Designing a minibinder against an Arachidicoccus HTH luxR-type domain-containing protein

Target sequence: MDEHYVENNRLLALISNSDESAFEKLFFMYKNLVYSIALAYTESQADAEEIVQDVFSRIWNYRHNLGAIKNFSAWINTVTRNRSLTILKKRAIEYQRKEDYLSSYFHKETNSTEQYIEDKELQILFEDMLNRLSPQQRKIFELSRIQGQDRKTIAKNLGLSQATVSAHLTIALRTVRTFLYNSSNKIVTCLFALFLFAGKYFF

Starting binder: MRRSFGFSDFKNPFDFLQFLFDVIIDDDDDNEDLKFIEREFLKLKREYRREKRKLGKPPFSASFMAKGMQVLFLLLKALQ

Predicted starting complex, target first:
């Protein structure tokens, strides 16, 4: 007998009325199940964590219709499986693009070790961003965007005209914006990871 | 003083989003789409801070995650 049947129905009714505390209780009851299913399909802790967040985001977004679910345990298994298969399809497409790139550029065997997002992923991303700038553009960009100095102060400090500072900053901003657009998958992944860490501190 | 920008430096996902807007938005930039998206981000950040004070802890909320990801997707699309 499903020991959770009565509690599931109670929580789903509360969640359908936007009760966030009931949602947190449901998350605690099912997060390990969802993670285990996702890990079994993807064999990736990073992907399993992404699937957990995606599944529970879908539950919250679908919350006004949760009363239509007759067997929540079966439903969450199905949703988790479907999201896991979607991630596997995404990985297969990414693997094919990586293999095509390597075949056209140089041959390199991909080892079985997957790249995981570490505590330093953002540091590496932003250092790569800054390395796309010339030394002078990087200095002007850091003074302007990171340290908050205005163009007049930067020009004075560097012995340059304001027009020269503005020209360098325009090029630097265009370069940075292009880099960030081209790195969008990494940025999305990092934000998901930050939300996962925020969620862990409540549990 | 130069800061190290790592994952541990952003303990709040909205601090990460704020950093992206800080490095992308130029006050002298005429791009209205980026400025509009920044205003939507600031509204979301105020809502997050209000809920954090009410709960006494960082809120876990699928709603905030969905809204934060929407802001990020809009920002990345506007960079195209």

Every structure and binding effect described here was predicted by computation rather than measured.

The first mutant changed binder Val23 to Leu, Met65 to Ile, Phe73 to Ala and Lys77 to Arg, and the prediction flagged a possible affinity gain over the start. In helix 1, Leu23 kept target Phe141 and also reached Met129, plausibly filling more of that hydrophobic patch. In helix 3, Ile65 retained target Phe192 and Phe195, Ala73 gave up Val188, and Arg77 grazed Tyr181. No single mutation could be credited, but together they became the reference, the design used for further mutation and comparison.

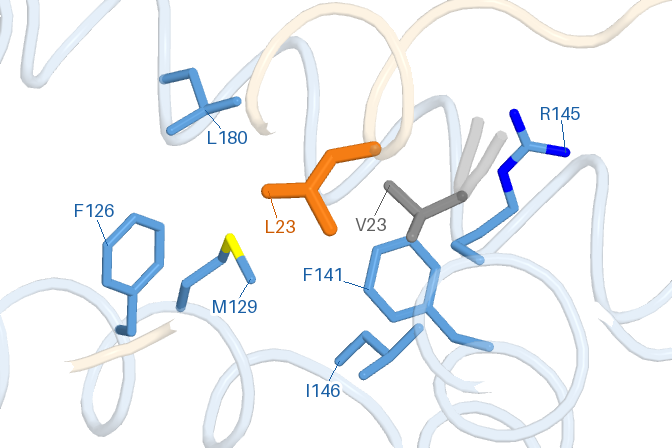
Val23 to Leu, with the old side chain gray, the new one orange, and target residues including Met129 and Phe141 blue. Here and below, any dashes link polar atoms that lie close in one sampled model; the text counts only contacts that most of the models share.

With Ser4 to Gly, Leu23 to Val, Ser61 to Asn and Leu72 to Ile included, the binder was expected to fall far short of the reference. No reliable pose emerged. Neither loop serine had held the target, and valine at 23 had been tolerated at the start. Suspicion therefore fell on position 72, where a beta-branched side chain might fit poorly against target Ile187, Val188 and Leu191.

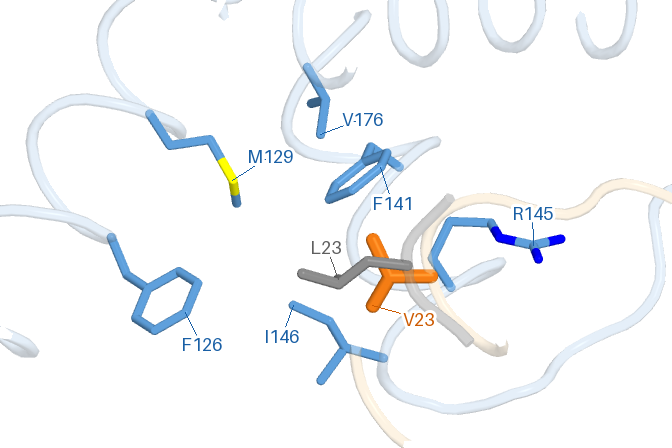
Leu23 to Val, overlaid on the earlier pose near target Met129 and Phe141.

The mutant carrying Ser8 to His and Asp26 to Tyr was predicted to bind less tightly than the reference. Both sat in loops, where Ser8 had only brushed the target. Tyr26 lay against target Arg145 and Leu169, but this packing apparently did not replace the aspartate's salt bridge to target Arg151.

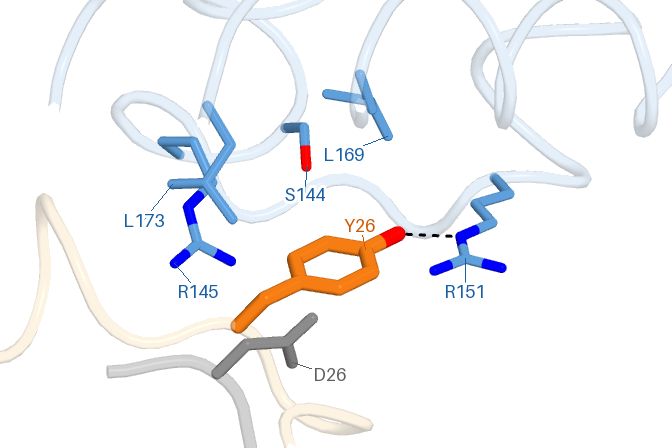
Asp26 to Tyr near target Arg145, Arg151 and Leu169.

Met1 to Phe, Lys11 to Tyr, Phe16 to Leu and Gln80 to Asn together read as a large loss in computed affinity. In helix 1, Leu16 lost target Leu122, Phe126 and Ile187, while the shorter Asn80 lost the hydrogen bond to target Tyr181. Phe1 found new hydrophobic contacts and Tyr11 grazed target Ala198, but these loop contacts seemed a poor substitute.

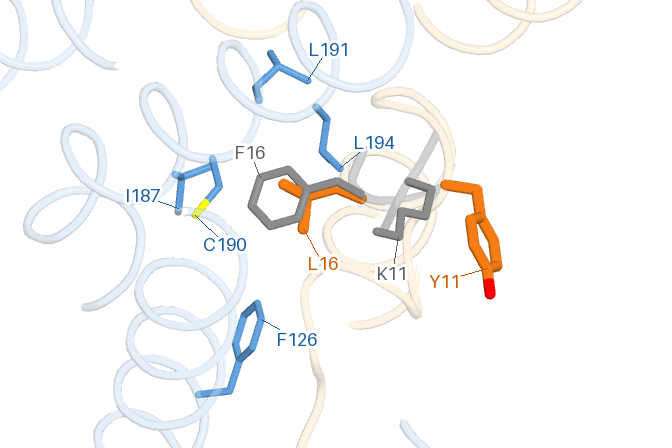
Phe16 to Leu and Lys11 to Tyr, with target Phe126, Ile187, Leu191 and Leu194.

A test of Leu34 to Ser, Phe60 to Trp, Lys67 to Arg and Arg77 to Lys was expected to place the mutant behind the reference. The larger loop residue Trp60 added target Gly199 and Phe202. However, the binder shifted, Ile24 and Ser34 no longer lay against target Arg177, and Leu76 left target Ile187. Those losses may have outweighed the extra packing.

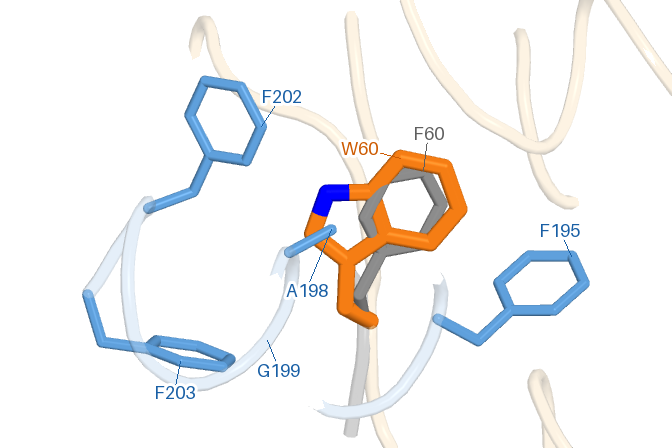
Phe60 to Trp beside target Phe195, Ala198, Gly199 and Phe202.

With Glu51 to Leu and Leu76 to Arg, predicted binding weakened sharply, and the binder could not be placed with confidence. Glu51 in helix 2 had made no lasting contact, whereas Leu76 in helix 3 had rested on target Ser184 and Ile187. A long, charged side chain in that packed site was the likelier cause.

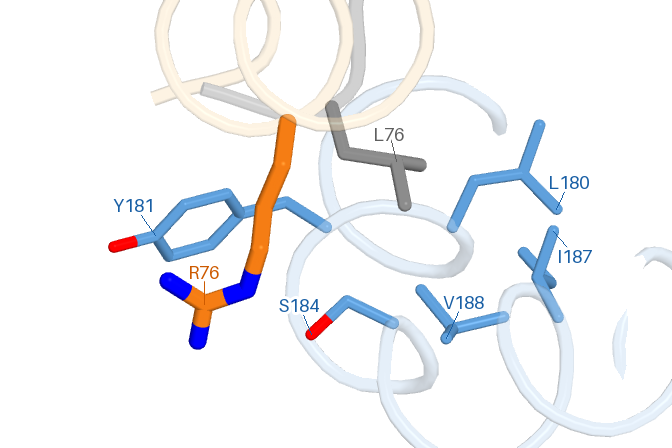
Leu76 to Arg, overlaid on the earlier pose near target Ser184 and Ile187.

For Ile24 to Val and Ala62 to Pro, the calculation signalled a possible affinity gain. Val24, ending helix 1, kept its packing and backbone hydrogen bond with target Arg177 but lost Leu180. Pro62 made no steady contact, so the contacts did not explain the gain, although proline can suit the start of a helix. This mutant became the reference.

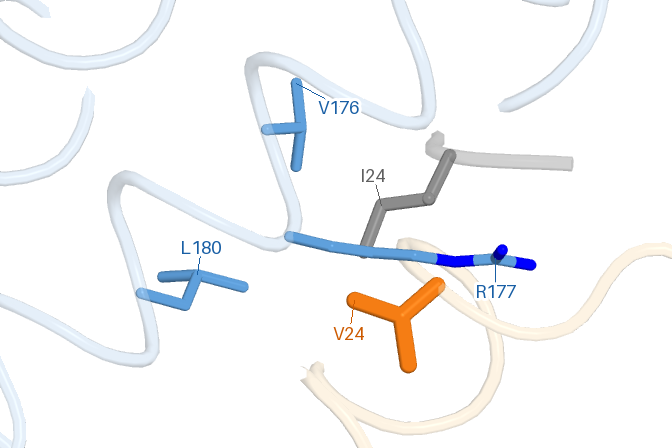
Ile24 to Val beside target Val176, Arg177 and Leu180.

Carrying Ile37 to Thr and Phe60 to Tyr, the binder was expected to track the reference closely. Position 37 in helix 2 stayed off the interface. Tyr60 kept target Phe195 and exchanged Ala198 for Gly199 and Phe202, suggesting room for a similar ring. Neither mutation was kept.

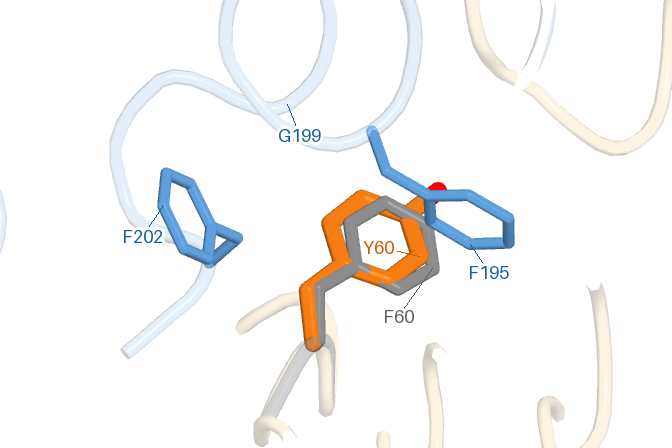
Phe60 to Tyr with target Phe195, Gly199 and Phe202.

The Phe10 to Ile and Gly68 to Ala mutant was modelled as binding more tightly than the reference, and replaced it. Ala68 in helix 3 settled against target Phe195, which glycine had only skimmed. Ile10 lost target Leu122, and nearby binder residues Phe5 and Phe7 lost backbone hydrogen bonds. Alanine's added methyl group and helix preference offered a plausible explanation, though the mutations were not separated.

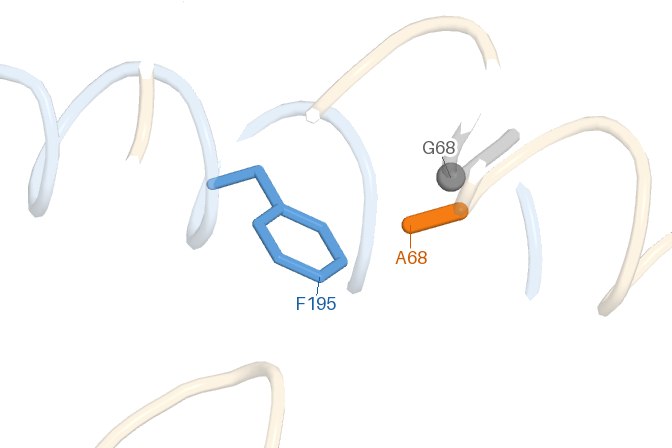
Gly68 to Ala beside target Phe195.

The computed verdict on Phe5 to Tyr, Phe16 to Val, Leu20 to Tyr and Phe60 to Leu was a large affinity loss, with no dependable pose. All four had touched the target: Phe5 at Ile146, Phe16 and Leu20 around Phe126, and Phe60 at Phe195 and Ala198. Reshaping so many hydrophobic contacts probably spoiled the fit.

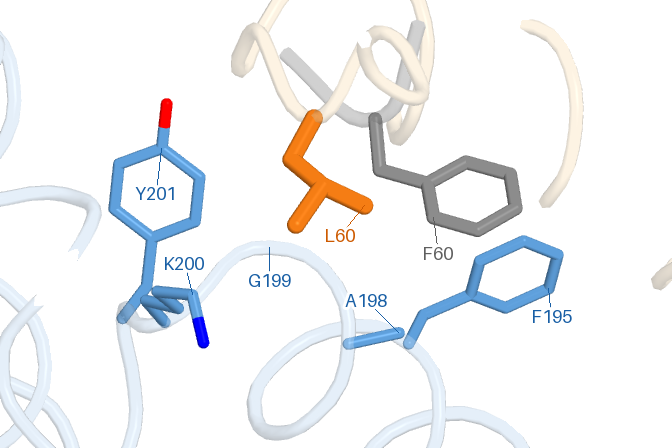
Phe60 to Leu, overlaid on the earlier pose near target Phe195 and Ala198.

If tested, Phe5 to Met with Leu20 to Ser was expected to finish far behind the reference. Again the pose was uncertain. Methionine kept loop position 5 hydrophobic, whereas a small polar serine seemed ill suited to replace the helix 1 leucine against target Phe126.

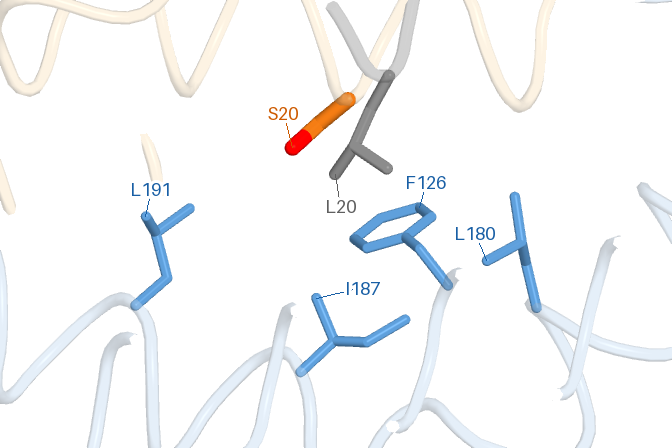
Leu20 to Ser, overlaid on the earlier pose near target Phe126, Leu180 and Ile187.

With Phe5 to His and Phe7 to Pro, predicted binding held steady, and the reference stayed unchanged. His5 only brushed target Ile146, Pro7 lost target Asp119 and Leu122, and binder Phe14 gained target Phe195. The two loop rings thus appeared dispensable, which pointed toward position 20 as the trouble in the preceding mutant.

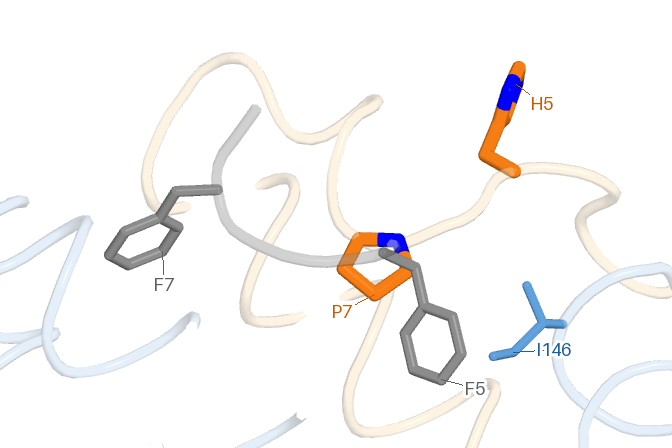
Phe7 to Pro and Phe5 to His, with target Ile146.

Asp28 to Leu with Ser63 to Ile was flagged as a possible loss in computed affinity. Position 63 in helix 3 had no steady contact before or after. Leu28 could not form the loop's salt bridge to target Arg151, a likely cost, and the shifted pose also separated binder Leu20 from target Phe126.

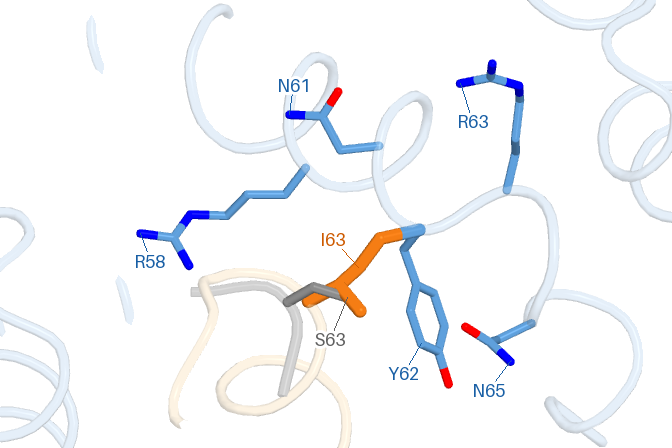
Ser63 to Ile, with target Arg58, Asn61 and Tyr62.

Given Phe7 to Met, Phe14 to Leu, Val24 to Ala and Asp28 to Asn, the binder was predicted to underperform the reference. Met7 reached target Gln123 and Phe126, but Leu14 lost a faint contact and Ala24 kept only its backbone hydrogen bond to target Arg177. Asn28, similar to aspartate in shape but neutral, lost the salt bridge to target Arg151, again suggesting that charge mattered.

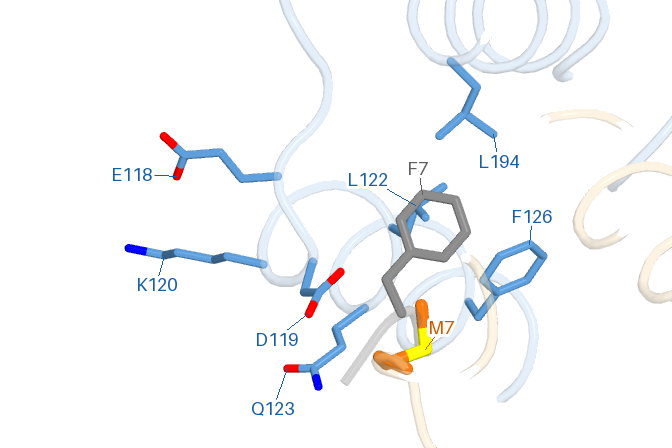
Phe7 to Met near target Leu122, Gln123 and Phe126.

The Pro13 to Ile and Met69 to Ile mutant was computed to bind far less tightly than the reference. In helix 1, Pro13 had touched target Leu194, Phe195 and Ala198, but Ile13 kept only Phe195. In helix 3, Ile69 kept target Phe192 and lost Val188 and Phe195. Binder Phe60 and Ala68 also left target Phe195, suggesting that a whole packing cluster had loosened.

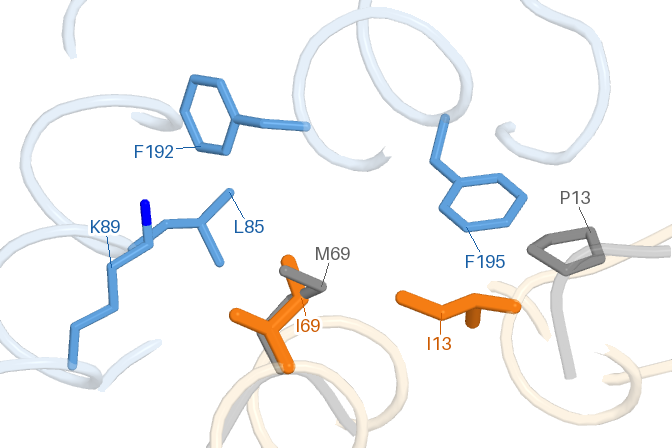
Met69 to Ile and Pro13 to Ile, with target Phe192 and Phe195.

Asp28 to His with Leu72 to Met read as a probable loss in predicted affinity. Met72 preserved contact with target Ile187, Val188 and Leu191, while His28 lost target Arg151. The missing salt bridge was the simpler explanation, consistent with the leucine and asparagine replacements.

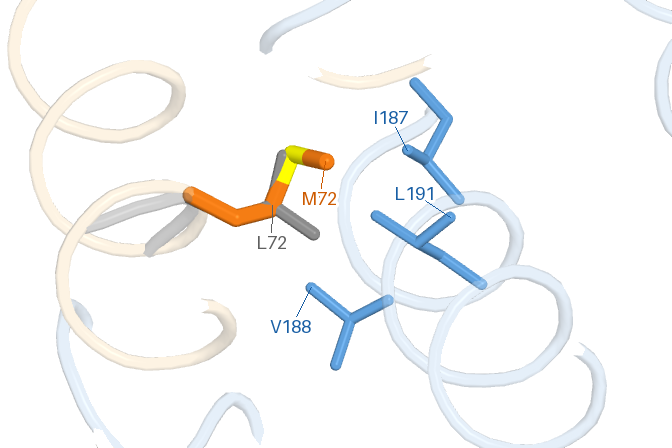
Leu72 to Met beside target Ile187, Val188 and Leu191.

In a test, Pro13 to Tyr with Phe19 to Val was expected to trail the reference by a wide margin. Val19 in helix 1 still touched target Phe126. Tyr13 traded target Leu194 and Ala198 for Leu191, and binder Phe60 and Ile65 lost packing too. As with isoleucine, a bulkier residue seemed unable to reproduce proline's compact fit.

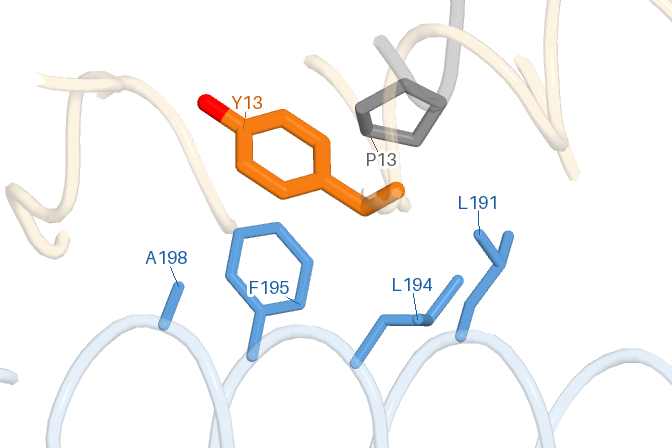
Pro13 to Tyr among target Leu191, Leu194, Phe195 and Ala198.

With Ile25 to His and Asp29 to Gln, modelled binding weakened. His25 lost the backbone hydrogen bond to target Arg145, and neutral Gln29 lost the salt bridge to target Arg177. The binder shifted, probably because its loop was less firmly tied to this basic patch.

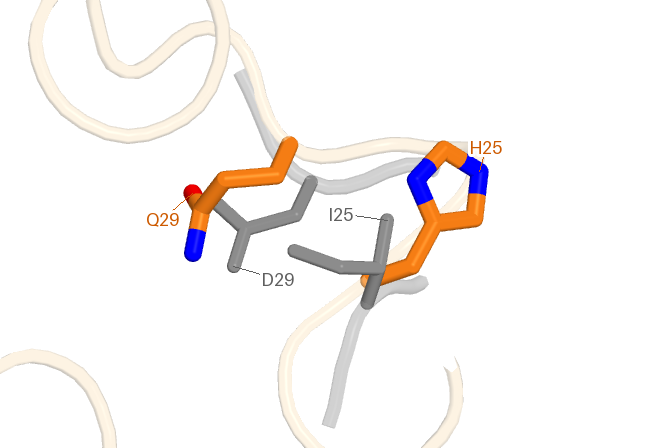
Ile25 to His and Asp29 to Gln, with no target residue near enough to draw.

The best design overall was the reference established by Phe10 to Ile and Gly68 to Ala, which also carried Val23 to Leu, Ile24 to Val, Ala62 to Pro, Met65 to Ile, Phe73 to Ala and Lys77 to Arg. It had a confidently modelled interface and was predicted to bind far better than the start.

Final binder: MRRSFGFSDIKNPFDFLQFLFDLVIDDDDDNEDLKFIEREFLKLKREYRREKRKLGKPPFSPSFIAKAMQVLALLLRALQ

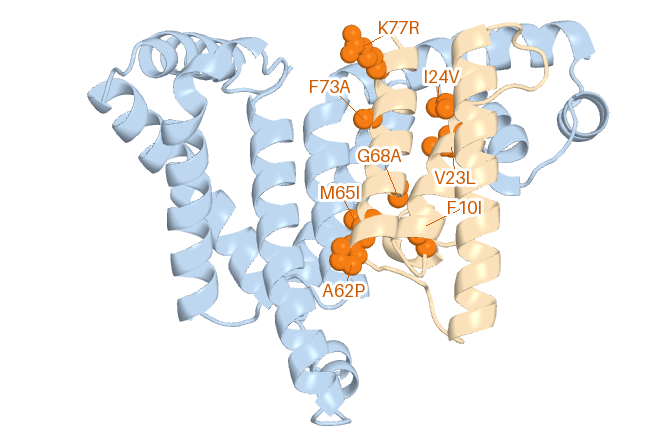
The final complex, with the target pale blue, the binder pale orange, and side chains that differ from the start as orange spheres.

The predictions favored closely fitted hydrophobic side chains on two binder helices. In helix 1, these were compact Pro13 against target Leu194 and Phe195, aromatic Phe16 and aliphatic Leu20 against Phe126, and Leu23 against Met129 and Phe141. In helix 3, binder Ile65, Ala68 and Met69 gathered around target Phe195, joined by Phe or Tyr at loop position 60, while binder Leu72 and Leu76 covered target Ile187.

They also favored an acidic loop, with binder Asp26, Asp28 and Asp29 facing target Arg145, Arg151 and Arg177, supported by backbone hydrogen bonds from positions 24 and 25. The binder's N-terminal loop was more forgiving. Because mutations came in groups, individual roles remained inferences, but the predictions argued against neutralizing those aspartates, enlarging Pro13, shrinking Phe16, or placing polar or charged side chains at positions 20 and 76.